Scientist: What is the target?

Colleague: It is DWI50_01555, a bacterial UPF0235 protein. The site spans a helix, the loop after it, and neighbouring strands and loops.

Scientist: The target sequence is: MGRKPSARTGHRPPDQSLGCELAVFAVPRSSRTEVAGMHGDALRVRLAAPPVEGAANDALRRFVADQLGIPISDVVVISGATGRRKRLSVSGMDHVSAMSRLLPETDA

The starting design, an 82-residue minibinder, is: SEKELDKAVKELAKEALKSFKKNKVSKKKRKEIAEYLLFQFFYKLNGKDRVEEFDKKEMKRFRKLFKKFLKFLDEFEKELKQ

Colleague: Every structure here is a prediction, and the binding verdicts are computed from those structures, not measured. Each mutant is compared with the parent, the best design so far.

Scientist: Do V25Q and L37R together push the binder's affinity up or down?

Colleague: Down, by prediction. The parent's loop residue V25 grazes target V96 and S100, and L37, in its second helix, rests on target H95. The mutant has no reliable pose. Putting charge into a nonpolar contact may be costly, but either edit could be responsible.

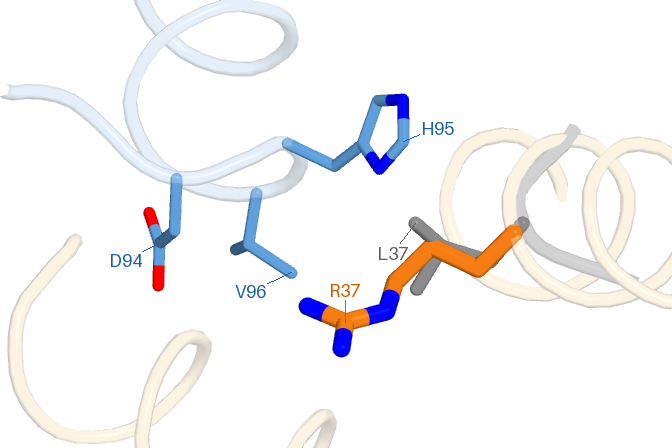
L37R overlaid on the parent's pose near target D94, H95 and V96, with the old side chain gray, the new one orange and target residues blue. Throughout, dashed lines are the polar contacts of just the one model drawn; the discussion ignores those that don't recur across predictions.

Scientist: How does N23H, I33N and D49L compare with the parent?

Colleague: It probably underperforms badly. Binder N23, in the first helix, hydrogen-bonds to target S97, I33 covers target V96, M99 and S100, and the backbone of loop residue D49 bonds to target R85. The mutant cannot be placed confidently. Polar asparagine plausibly suits that greasy patch poorly.

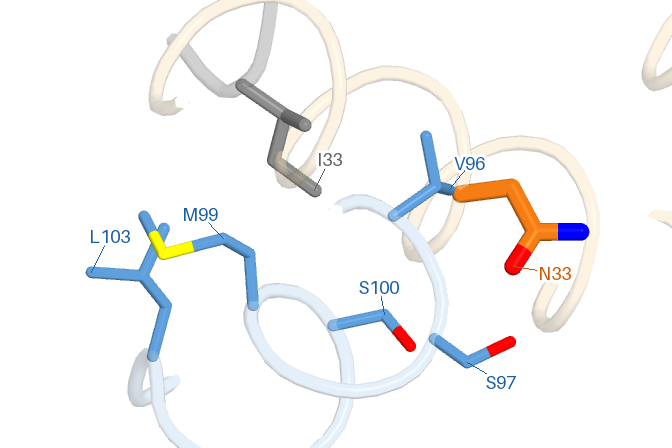
I33N overlaid on the parent's pose beside target V96, M99 and S100.

Scientist: How would binding shift with I33Y and Y43M?

Colleague: It would likely weaken, and the pose becomes uncertain. Tyrosine may crowd the target helix where binder I33 fits, while methionine cannot reproduce the hydrogen bond from binder Y43 to target D41.

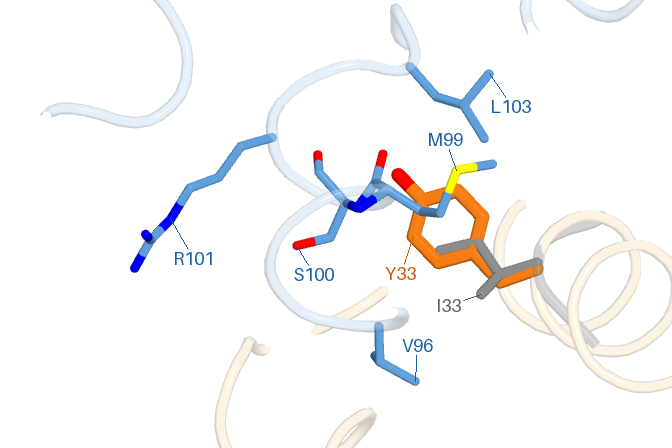
I33Y overlaid on the parent's pose beside target V96, M99 and S100.

Scientist: Do N23D, Y43E and R50A help or hurt?

Colleague: They are predicted to hurt a lot, leaving no dependable pose. Binder Y43's hydrogen-bond donor becomes an acid that could repel target D41. The edits also alter the partner of target S97 and remove the loop arginine lying against target R85, so blame is hard to assign.

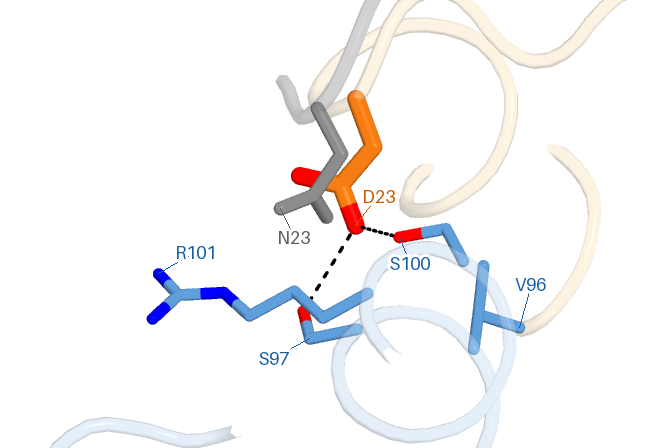
N23D near target S97, S100 and R101.

Scientist: Is F20N with E32Y affinity-enhancing, affinity-reducing or neutral?

Colleague: Strongly affinity-reducing in the model. In the parent, F20 leans on target V96 and E32 on target L103. No convincing complex emerges for the mutant. Trading phenylalanine for a small polar group may strip nonpolar cover from the valine, though the added tyrosine could matter too.

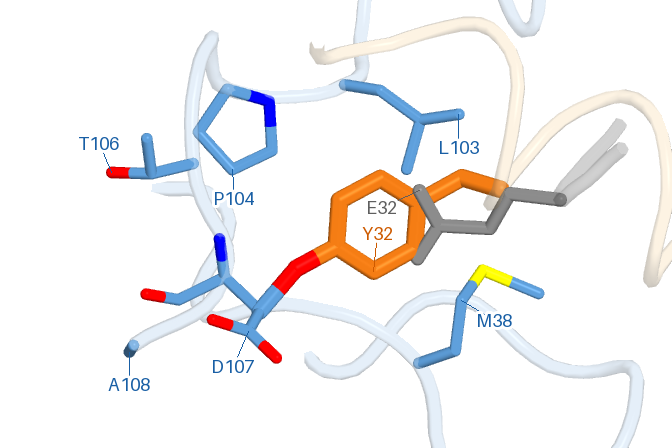
E32Y near target M38, L103 and P104.

Scientist: Would D6E and L12Y move affinity up or down?

Colleague: Up, the prediction says, so this mutant becomes the parent. Neither first-helix position touches the target consistently, before or after. Elsewhere, binder Q40 gains packing on target H95, and binder K29 loses packing on target E105. These contacts do not clearly explain the gain.

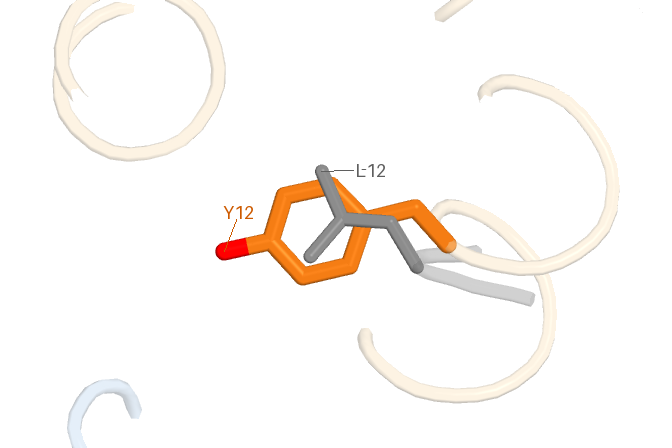
L12Y, with no target residue close enough to draw.

Scientist: How do you rate L5I, S19T and V51K against this parent?

Colleague: Probably far below it, with no trustworthy pose. Binder L5 has no lasting contact, but S19 hydrogen-bonds to target D94 and touches target V96. Loop residue V51 lies against target D41 and bonds to it through the backbone. Either contact could be disturbed.

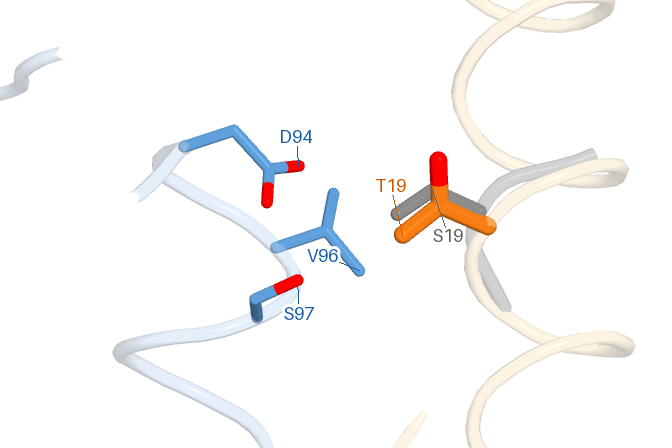
S19T overlaid on the parent's pose near target D94, V96 and S97.

Scientist: What happens to binding with F39A and R50M?

Colleague: It would likely weaken. Binder A39 still touches target D41, as the phenylalanine does. M50 removes a positive charge beside target R85, bonds to that residue through its backbone and packs against target A23 and R87. But the pose shifts, breaking hydrogen bonds from binder S26, Y36 and Q40 to target E105, H95 and R87, respectively. Those losses may outweigh the new contacts.

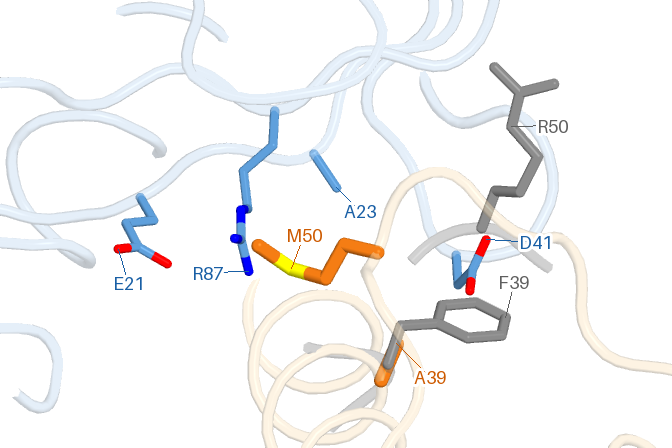
R50M and F39A near target A23, D41 and R87, with the parent overlaid on the new pose.

Scientist: Do S19A, L37Y and F39W help or hurt?

Colleague: They hurt severely in the prediction, and the binder finds no clear placement. Alanine lacks the hydroxyl that bonds to target D94, while larger rings may crowd target H95 and D41.

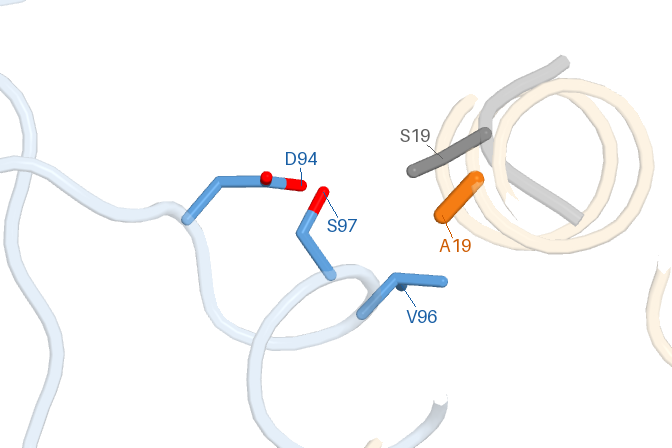
S19A overlaid on the parent's pose near target D94, V96 and S97.

Scientist: How would you classify R50S alone?

Colleague: As affinity-reducing, by computation. Serine still touches target R85 and removes the like-charge pairing there. Binder E52 also moves away from target D41, and binder K29 regains packing on target E105. That all sounds favorable, so the contacts leave the loss unexplained.

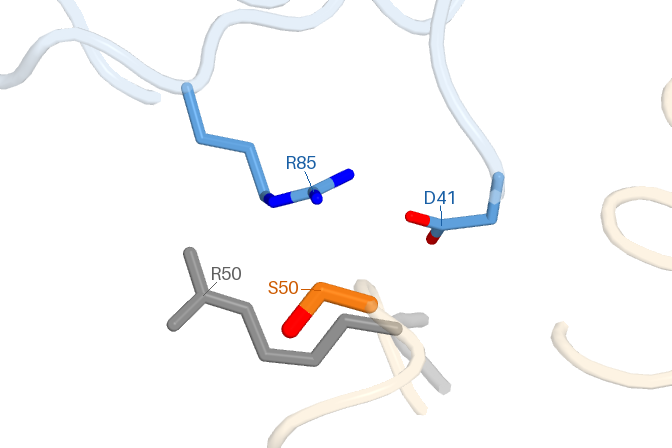
R50S beside target D41 and R85.

Scientist: And does R50Y send affinity up or down?

Colleague: Sharply down, as modelled, with no credible pose. Like serine, tyrosine removes the charge beside target R85 without benefit. Perhaps arginine's long, flexible chain fits here in a way neither a short group nor a rigid ring can.

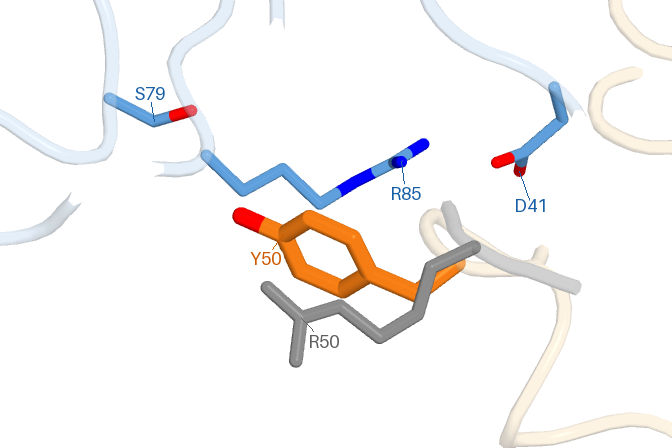
R50Y overlaid on the parent's pose near target D41, S79 and R85.

Scientist: How does V9L, S19A and I33L measure up to the parent?

Colleague: It probably falls far short, and its placement is unresolved. Binder V9 makes no regular contact, and S19A again removes the bond to target D94. Leucine keeps binder position 33 nonpolar but branches differently against target M99 and S100. Shape may matter there, though this mutant cannot isolate it.

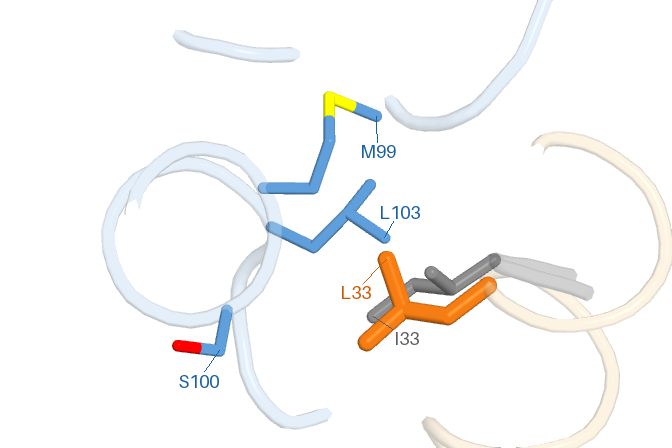
I33L beside target M99, S100 and L103.

Scientist: How would binding respond to N23H, Y36W and F39Q?

Colleague: It would likely weaken greatly, with no firm pose. Binder Y36 nestles among target M38, H95 and M99, hydrogen-bonding to H95 and to the backbone of target A23. Tryptophan is bulkier and lacks that hydroxyl, making it a reasonable suspect. The other edits also change contacts, with target S97 and D41.

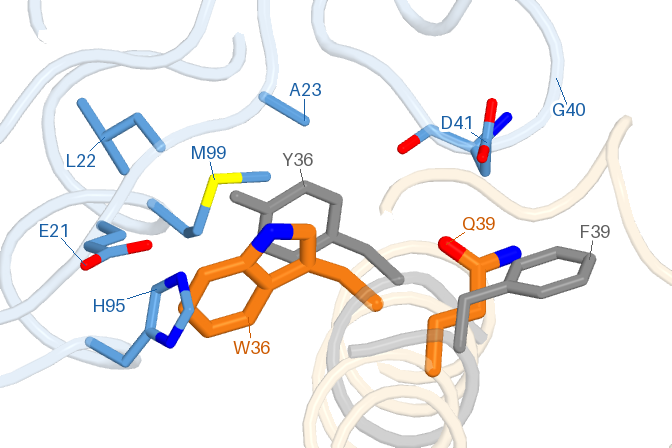
Y36W and F39Q overlaid on the parent's pose near target A23, D41, H95 and M99.

Scientist: Do S19T and V51K, without L5I, help or hurt?

Colleague: They are expected to hurt badly, and again no pose is reliable. So the earlier loss does not require L5I. Changing the binder residues facing target D94 and D41 together is enough on this parent.

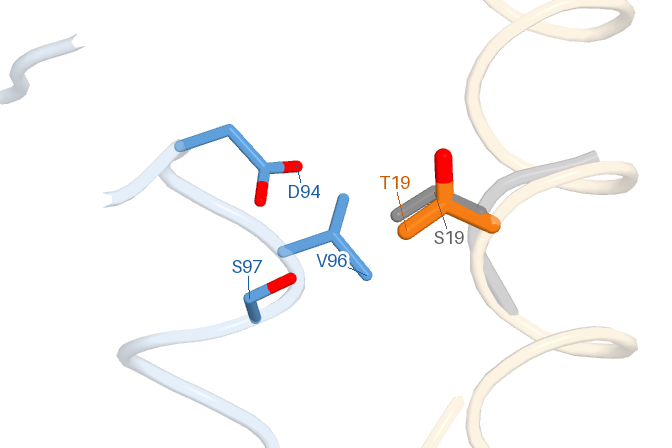
S19T overlaid on the parent's pose beside target D94, V96 and S97.

Scientist: Which class fits F20Y, N23R and E32K?

Colleague: Strongly affinity-reducing, the model suggests, with the binder's position uncertain. The parent's residues meet target V96, S97, and M38 with L103, respectively. The edits add a hydroxyl to a nonpolar contact and considerable positive charge. The new arginine might repel nearby target R101.

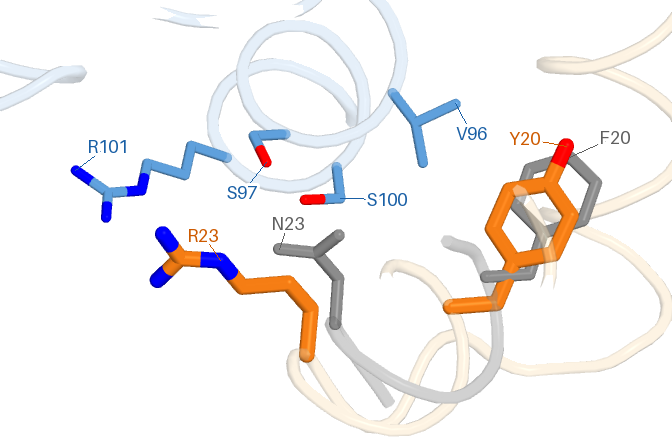
N23R and F20Y near target V96, S97 and R101.

Scientist: Do S19T, N23E and F39Y take affinity up or down?

Colleague: Up, by prediction, giving a new parent. Binder T19 gives up the hydrogen bond to target D94 and packs on V96 and S97. Binder E23 trades the bond to target S97 for packing on S100 and R101, plus a salt bridge to R101. Y39 keeps the contact with target D41. Binder A16, V25 and K29 also gain packing on target V96, S100 and E105, respectively. The salt bridge is an appealing explanation, with glutamate reaching farther than the earlier aspartate, but no edit is isolated.

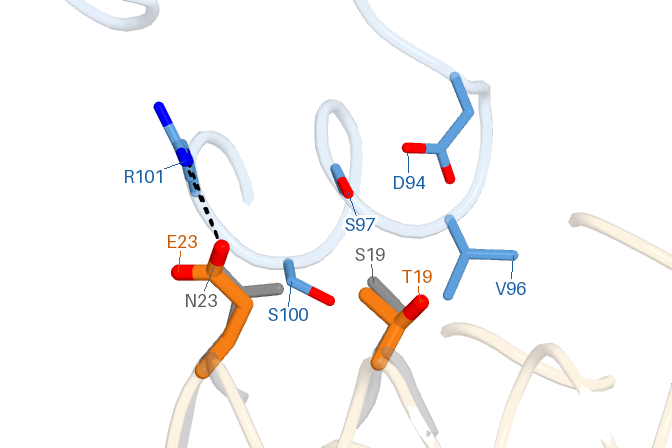
S19T and N23E near target V96, S97 and R101, with the previous parent overlaid on the new pose.

Scientist: How does V51K alone compare with that parent?

Colleague: It probably outperforms it, and is carried forward. Lysine keeps valine's packing and backbone hydrogen bond with target D41. Its positive charge may suit that acid, which binder E52 now approaches again, although no salt bridge appears. S19T and V51K together score as a large predicted loss earlier, so their effect seems to depend on having N23E, F39Y or both.

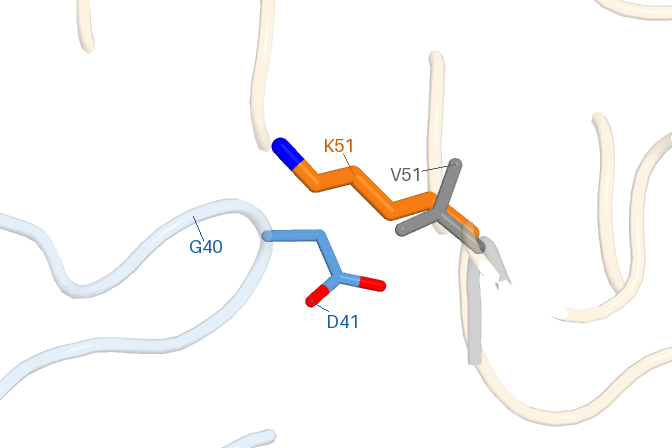
V51K beside target G40 and D41.

Scientist: How would binding change with K44S and R50S?

Colleague: It would likely weaken. Binder K44 has no stable contact, and S44 only brushes target R8. S50 merely skims target D41 and R85, in place of arginine's packing on R85. Binder D49 loses its salt bridge to target R87, and binder K51 its packing on target D41, suggesting a loosened loop.

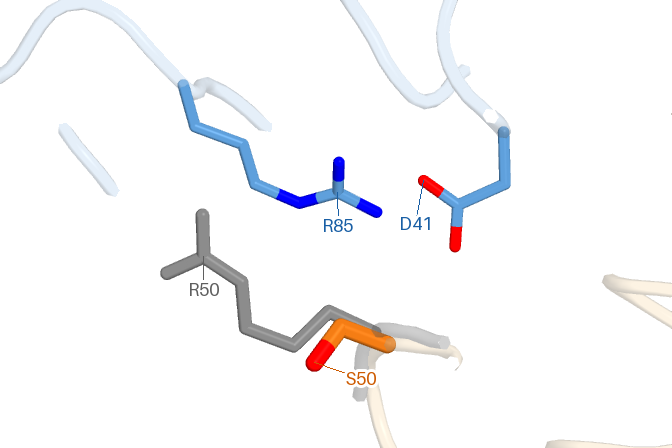
R50S near target D41 and R85.

Scientist: Does A8E help or hurt?

Colleague: It hurts greatly, as computed. Binder A8, in the first helix, sits against target H11 and R12, whereas glutamate holds no lasting contact despite that nearby arginine. Binder E11 and Y12 lose their packing on target P13 and P14, and binder K29 its salt bridge to target E105. The close fit seems to need a small side chain.

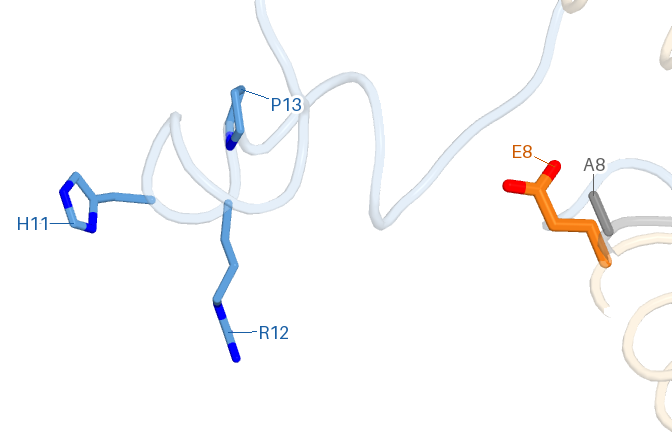
A8E near target H11, R12 and P13.

Scientist: Which design comes out best overall?

Colleague: The one carrying D6E, L12Y, S19T, N23E, F39Y and V51K. It has a confidently modelled interface and is predicted to bind far better than the start.

Its sequence is: SEKELEKAVKEYAKEALKTFKKEKVSKKKRKEIAEYLLYQFFYKLNGKDRKEEFDKKEMKRFRKLFKKFLKFLDEFEKELKQ

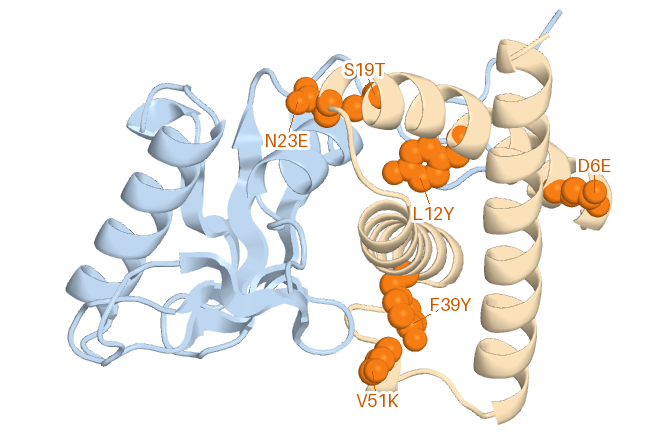
The final complex, with the target pale blue, the binder pale orange and side chains that differ from the start as orange spheres.

Scientist: So what does this target want from a binder?

Colleague: The predictions favor nonpolar cover for the target's H95, V96, M99 and L103, supplied by binder F20, I33 and L37, with T19 alongside. They favor tyrosines at binder 36 and 43, hydrogen-bonding to target H95, the A23 backbone and D41. Around that core, binder E23, K29 and D49 pair with target R101, E105 and R87, and lysine at binder 51 suits target D41 in this background. Small binder A8 and aromatic Y12 meet the target loop from H11 to P14.

The clearest things to avoid are glutamate at binder 8 and replacing binder R50, however awkward its charge looks. Polar or bulkier groups in the core also fare poorly in the predictions, though that evidence comes only from combined edits.